# Substitutions in a minibinder against a YCII-related domain-containing protein

The target was a YCII-related domain-containing protein from Pseudomonadota.

Target sequence: MTKYLYLYSGGGKPTKEKDAKAQMAAWMSYFGKLGSALVDHGTPLIPASTLLGTAQASAATGFSIIQAESHDQAVALTAGHPHLANGGGIEVFEYMPMPTM

Starting binder sequence: MSDFEKVAEVLEELENSDLSDEEILEILEELKKKFADLEEIAFGLKLLTFMYKQSPSNRREALRRFVNIFKNSGDDEDKLYEDFWNLMP

In silico complex, binder last:
């Protein structure tokens, strides 16, 4: 199992209570389906950021951490992701393996 | 005292307790049953229980966040759901 970062961008804050409730339920249902593949459901990020050194502005709005057997499986697990259903984006990064010492 | 304040007091007692995580989860499940007919509280407890299970390193913080949400936003439904939404990634 390798860890993968789902880096979220875009999507929208719902303007109606009913829509917000439905979207939160979809996130909980999605994370429930992931089961043990979910390492950390993550957190939203405050939009304002500080750029240091050669850093470039990111559109990141939040993240989750999952585990999967391959990068292709990590991408396949995004099927039905509520953030994508809301018109948001997910960038999938693979963790570099830690050497066993 | 409102139902939001009653739940907040129980969560605060759990936050400050020496109970095990399993014992706290059992009490959260009991609270979900007790307040099942109060839609806003039931939804918040479902979300709290989910976060409690899925973020072991932040369990006491999750309790504290919900104590504050129920105390400060329980009488304003729009603010309440905004606070819940701001917990989502």
């Amino acid at each position: 199992m390798t860890k993968y970062l789902y880096l979220y961008s875009g999507g929208g804050k719902p303007t109606k209570e009913k829509d917000a409730k439905a979207q939160m339920a979809a996130w909980m249902s999605y994370f429930g389906k992931l089961g043990s593949a979910l390492v950390d459901h993550g957190t939203p990020l405050i939009p304002a950021s500080t750029l240091l050194g050669t850093a470039q502005a990111s559109a990141a709005t939040g993240f989750s951490i999952i585990q999967a057997e391959s990068h292709d499986q990590a991408v396949a697990l995004t099927a039905g992701h509520p953030h994508l259903a809301n018109g948001g984006g997910i960038e999938v990064f693979e963790y570099m393996p830690m050497p066993t010492m | 005292m409102s139902d939001f304040e009653k739940v907040a007091e129980v969560l605060e007692e759990l936050e400050n307790s020496d109970l095990s995580d399993e014992e706290i989860l059992e009490i959260l499940e009991e609270l979900k049953k007790k307040f099942a007919d109060l839609e806003e509280i039931a939804f918040g407890l479902k979300l709290l229980t989910f976060m409690y299970k899925q973020s072991p390193s932040n369990r006491r913080e999750a309790l504290r966040r919900f104590v504050n949400i129920f105390k400060n936003s329980g009488d304003d439904e729009d603010k309440l759901y905004e606070d819940f939404w701001n917990l989502m990634p």

All structures and binding effects reported here were computed, not measured.

## Trial 1

Together, p.Gln54Asn, p.Glu82Val and p.Trp85Phe amounted to a predicted upgrade to binding and were carried forward. The shorter Asn54 still lay against target Leu38 and gained a backbone-to-backbone hydrogen bond with target His41, which may have helped anchor binder helix 3. Val82 exchanged a salt bridge with target Lys13 for contact with target Thr15, while Phe85 kept the tryptophan's partners.

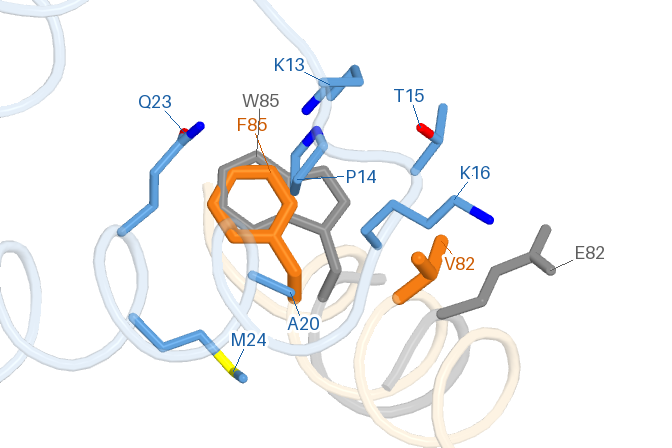
Binder p.Trp85Phe and p.Glu82Val (old side chains gray, new ones orange) near target Lys13, Thr15 and Met24 (blue). Throughout, dashed lines are the polar contacts of just the one model drawn; the text counts only contacts that most of the models share.

## Trial 2

In predicted binding, the variant carrying p.Met51Leu, p.Glu77Arg and p.Asn86Ala was greatly improved, and it became the current lead. In binder helix 5, Glu77 had placed a negative charge beside target Glu17, whereas Arg77 formed a salt bridge with it, despite lying near target Lys21. Turning repulsion into attraction was a plausible cause, though not tested alone. Leu51 preserved contact with target His41, and position 86 remained peripheral.

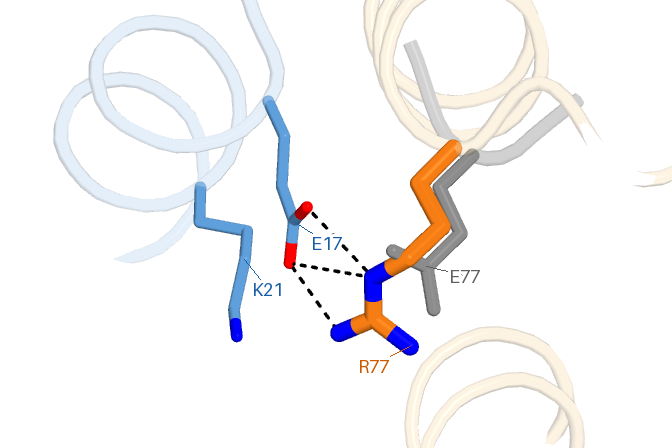
Binder p.Glu77Arg with target Glu17 and Lys21.

## Trial 3

The substitutions p.Pro56Arg, p.Tyr81Leu and p.Leu87Ile gave a much worse predicted binder than the current lead. The binder's Tyr81 had spanned target Glu17, Lys21 and Met24, but leucine reached only Glu17. Arg56 gave up the proline's packing against target Asp40, and binder Asn54 lost its backbone hydrogen bond, suggesting disruption in two separate regions. Ile87 only grazed the target.

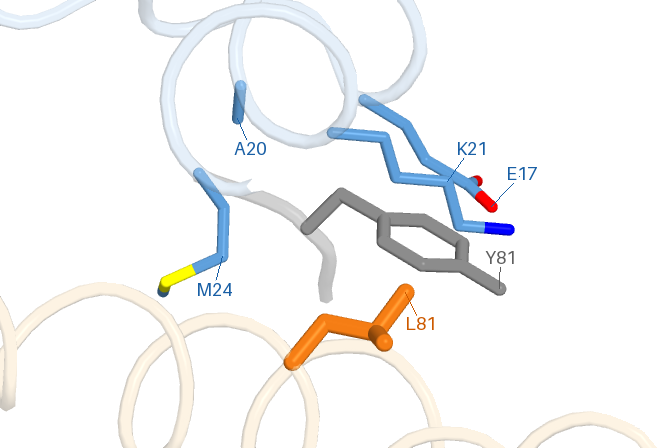
Binder p.Tyr81Leu beside target Glu17, Lys21 and Met24.

## Trial 4

Following p.Pro56Tyr, p.Asp78Tyr and p.Leu87Trp, predicted affinity decreased sharply relative to the current lead. Binder Pro56 had rested against target Asp40, and binder Asp78 had formed a salt bridge with target Lys16. Three bulky aromatics may have been hard to accommodate, but the variant could not be placed reliably on the target, so its contacts were unknown.

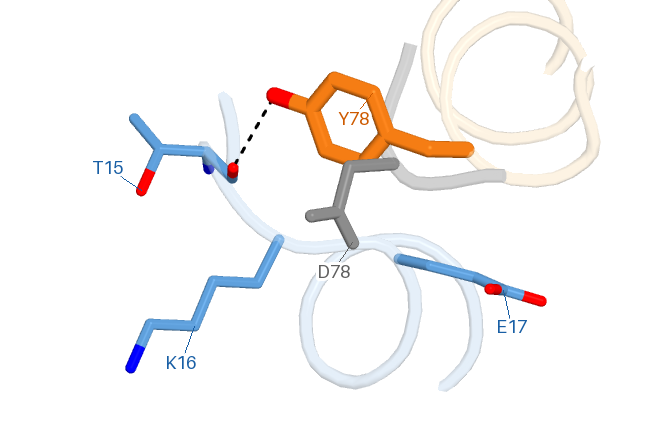
Binder p.Asp78Tyr with target Thr15, Lys16 and Glu17.

## Trial 5

The change comprised p.Asn58Ala, p.Ala62Ile and p.Phe84Met. The binder's modelled hold on the target was tighter, and this variant became the current lead. Met84 met target Met24 as phenylalanine had, Ala58 remained marginal, and Ile62 in helix 4 had no consistent target partner. Elsewhere, binder Phe43 gained contact with target Met28, and binder Pro89 with target Gly62, while some hydrogen bonding to target Asp40 was lost. The contacts did not clearly explain the gain.

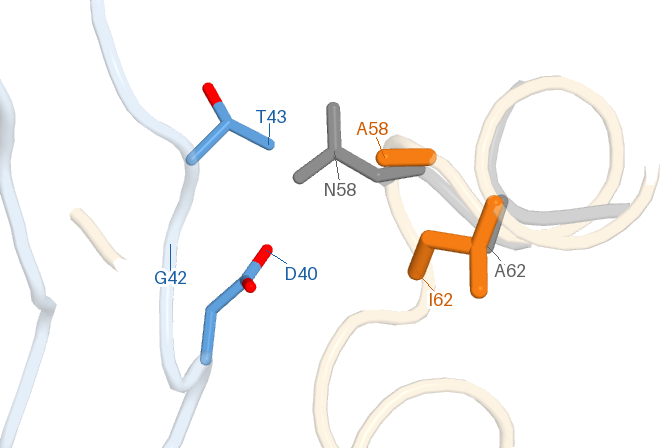
Binder p.Asn58Ala and p.Ala62Ile with target Asp40, Gly42 and Thr43.

## Trial 6

Combining p.Leu47Phe, p.Tyr81Phe and p.Leu87Gln was a large predicted downgrade to binding. In the current lead, Leu47 contacted target Met28, Tyr81 lay across target Glu17, Lys21 and Met24, and Leu87 skimmed target Pro44. No dependable bound arrangement emerged for the variant, so contacts could not show whether removing the tyrosine hydroxyl mattered.

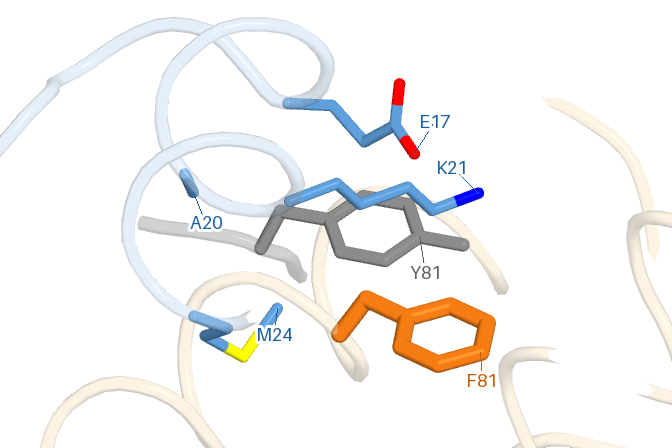
Binder p.Tyr81Phe with target Glu17, Ala20, Lys21 and Met24.

## Trial 7

Computed binding of the p.Arg77Gln, p.Tyr81Lys and p.Phe85Leu variant was severely impaired relative to the current lead. Neutral Gln77 lost the salt bridge to target Glu17. Lys81 retained only target Lys21 as a partner, putting a like charge where a broad ring had been. Both losses plausibly contributed, whereas Leu85 kept the phenylalanine's partners and added target Lys13 and Ala20.

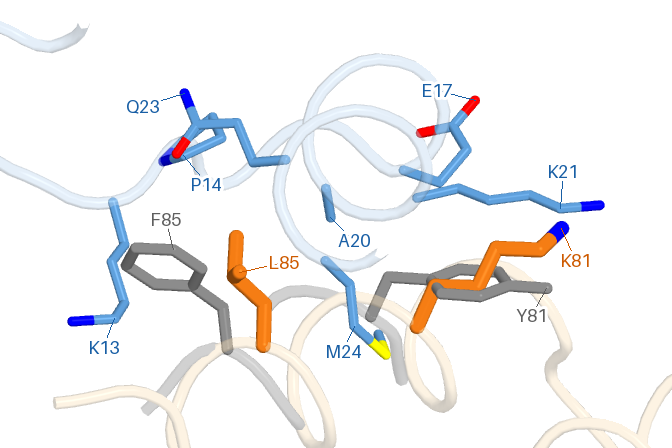
Binder p.Phe85Leu and p.Tyr81Lys near target Pro14, Lys21 and Met24.

## Trial 8

The set p.Phe50His, p.Asp78Gln and p.Pro89His yielded a worse predicted binder than the current lead. Binder His50 hydrogen-bonded to target His41 but left target Phe31. Binder His89 bonded to target His83 but no longer lay along target His41, Gly42 and Thr43, and Gln78 lacked the salt bridge to target Lys16. The new hydrogen bonds apparently did not repay these losses.

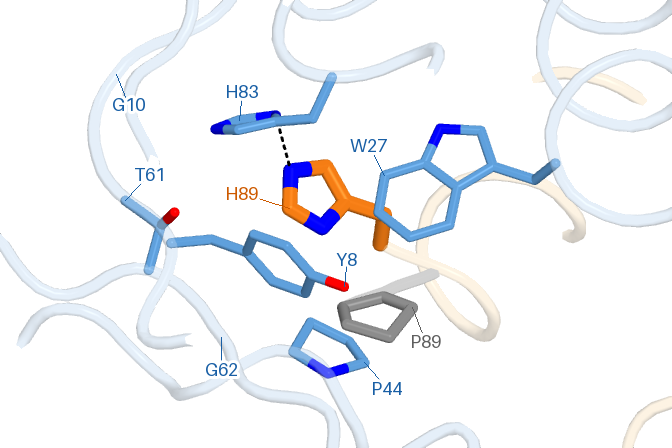
Binder p.Pro89His among target Tyr8, Trp27 and His83.

## Trial 9

With p.Phe50Met, p.Ser55Lys and p.Val82Tyr, the predicted hold on the target was far looser than the current lead's. Met50 lost the ring's contact with target His41, and binder Ser57 lost its hydrogen bond to target Asp40. Yet Lys55 bonded to the backbone of target Gly42, and Tyr82 to that of target Thr15, Lys16 and Glu17. These mixed changes left the size of the drop unexplained.

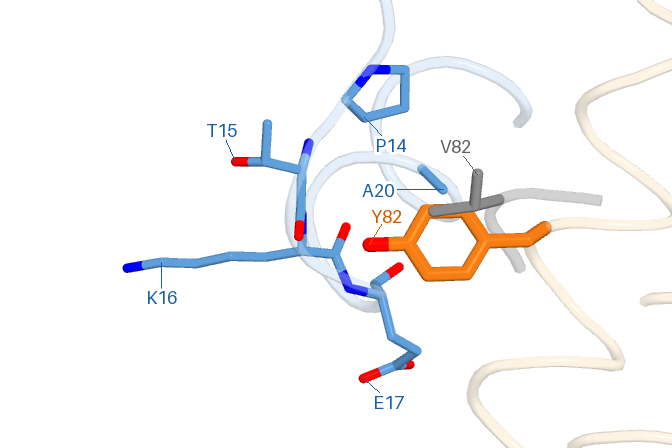
Binder p.Val82Tyr beside target Thr15, Lys16 and Glu17.

## Trial 10

Introducing p.Leu51Lys, p.Ser55Glu and p.Asp78Phe represented a major downgrade from the current lead in computed binding. Charged Lys51 abandoned the leucine's contact with target His41. Phe78 lay against target Thr15, Lys16 and Glu17 but could form no salt bridge. Glu55 made little contact, while neighbouring Pro56 and Ser57 lost their interactions with target Asp40, suggesting a disturbed binder loop.

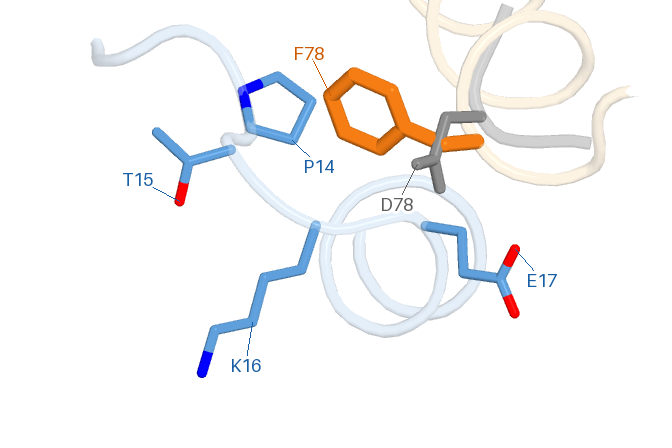
Binder p.Asp78Phe near target Thr15, Lys16 and Glu17.

## Trial 11

The variant bearing p.Lys46Glu, p.Asn54Phe and p.Ser55His showed strongly impaired predicted binding compared with the current lead. Phe54 kept the backbone hydrogen bond to target His41, and both it and His55 now packed against that histidine. The added rings may have displaced existing partners, since binder Phe50 lost target His41, and binder Pro56 and Ser57 lost target Asp40. Position 46 only brushed target Met28 with either charge.

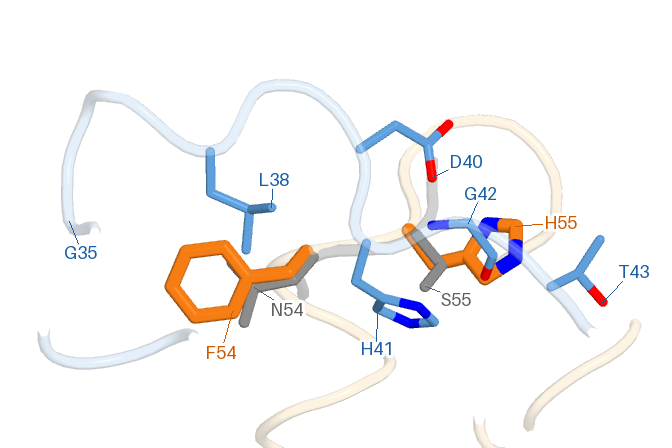
Binder p.Asn54Phe and p.Ser55His with target Leu38, Asp40, His41 and Gly42.

## Trial 12

Together, p.Phe43Ile, p.Leu47Pro and p.Ala86Phe made a far worse binder than the current lead, as modelled. Ile43 lost the ring's contacts with target Lys21, Met24 and Met28, and Pro47 scarcely reached Met28. Proline may also have distorted binder helix 3, where Glu39 lost its salt bridge to target Lys21. Phe86 gained contact with target Lys13, evidently without compensating.

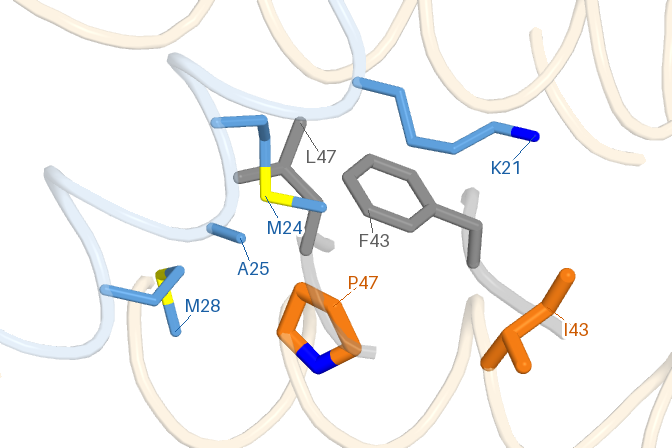
Binder p.Phe43Ile and p.Leu47Pro near target Lys21, Met24 and Met28.

## Trial 13

After p.Asp78Glu, p.Val82Ile and p.Phe85Ala, predicted affinity was roughly maintained, and the current lead was kept. Glu78 lost the salt bridge to target Lys16 but still bonded to the backbone of target Glu17. Ile82 added contact with target Lys16, while Ala85 traded target Pro14 and Gln23 for Ala20 and retained Met24. Neither that salt bridge nor a ring at binder position 85 appeared essential, although opposing effects may have cancelled.

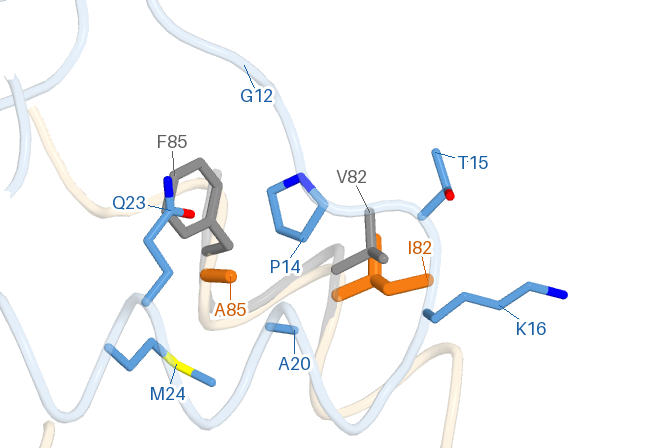
Binder p.Phe85Ala and p.Val82Ile with target Pro14, Lys16, Ala20 and Met24.

## Trial 14

The combination of p.Phe43Val, p.Phe85Tyr and p.Ala86Gly counted as a predicted binding downgrade from the current lead. Val43 reduced the phenylalanine's broad coverage to a glancing contact with target Met24. Tyr85 added a hydrogen bond to target Gln23, but binder Tyr81 and Met88 both lost target Met24. Poorer burial of that methionine was a possible cause, and the peripheral Gly86 may have destabilized binder helix 5.

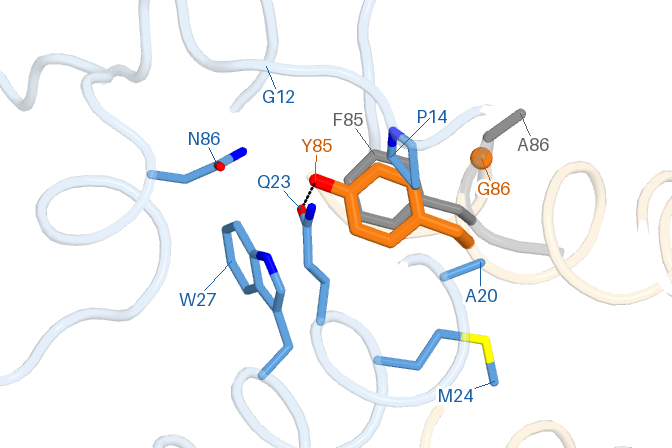
Binder p.Phe85Tyr and p.Ala86Gly near target Pro14, Gln23 and Met24.

## Trial 15

For the p.Leu47Val, p.Asp78Glu and p.Met88Gln variant, modelled binding was impaired relative to the current lead. Val47 kept target Met28 and added Met24, while Glu78 again lacked the salt bridge. Gln88 remained against target Met24 and Trp27 and hydrogen-bonded to target His41. Because Glu78 had been tolerated in trial 13, likelier causes were the polar amide among nonpolar neighbours or valine's low helix propensity.

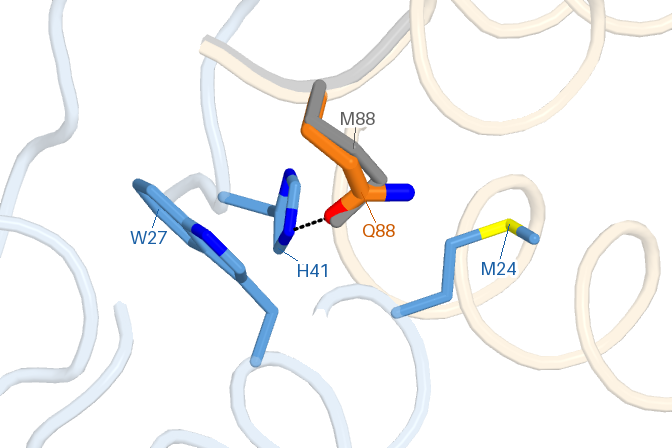
Binder p.Met88Gln beside target Met24, Trp27 and His41.

## Trial 16

The substitutions p.Leu47Phe, p.Ser57Glu and p.Asp78Ala produced a worse predicted binder than the current lead. Glu57 replaced a hydrogen bond to target Asp40 with a potentially repulsive carboxylate. Ala78 lost both the salt bridge to target Lys16 and the bond to the backbone of target Glu17. Phe47 contacted target Met24 as well as Met28, so the polar losses offered the more visible explanation.

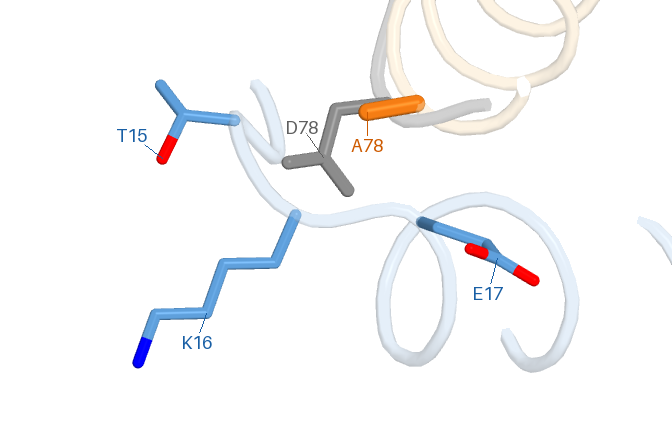
Binder p.Asp78Ala with target Thr15, Lys16 and Glu17.

## Final design and target preferences

The best design arose in trial 5 and combined the substitutions of trials 1, 2 and 5. It was predicted to bind far better than the starting design, with a confidently modelled interface.

Final binder sequence: MSDFEKVAEVLEELENSDLSDEEILEILEELKKKFADLEEIAFGLKLLTFLYKNSPSARREILRRFVNIFKNSGDDRDKLYVDMFALMP

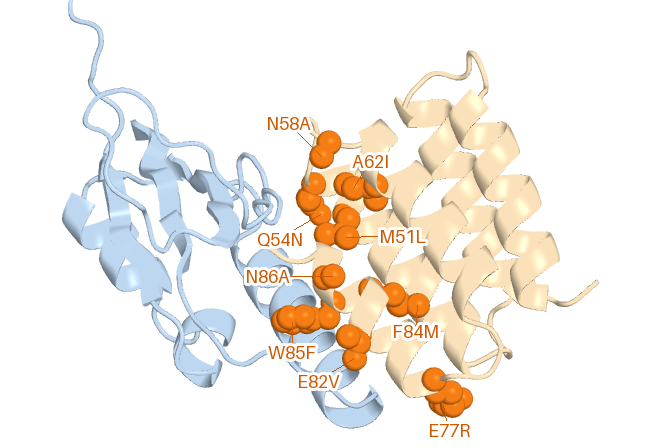
The final complex, with the target pale blue, the binder pale orange and side chains that differ from the start as orange spheres.

No substitution was tested alone, so the preferences at each position were inferred. The predictions favored nonpolar coverage of target Met24, Trp27, Met28 and Phe31. The binder supplied this with aromatic Phe43 and Phe50, helix-compatible Leu47, and flexible Met84 and Met88, flanked by Tyr81 and Pro89. Binder position 85 tolerated a much smaller side chain in one combination.

Around target Asp40 and His41, the predictions favored nonpolar Leu51 and compact Asn54, Ser55, Pro56 and Ser57 on the binder. They also favored a positive residue at binder position 77, facing target Glu17, and an acidic one at 78, near target Lys16 and the backbone of Glu17.

The predictions disfavored binder variants that removed the rings at 43 or 50, replaced Tyr81 or the peripheral Leu87, put proline into helix 3, or added bulk or charge at 54 to 57. They consistently favored preserving the existing packing over trading it for new hydrogen bonds.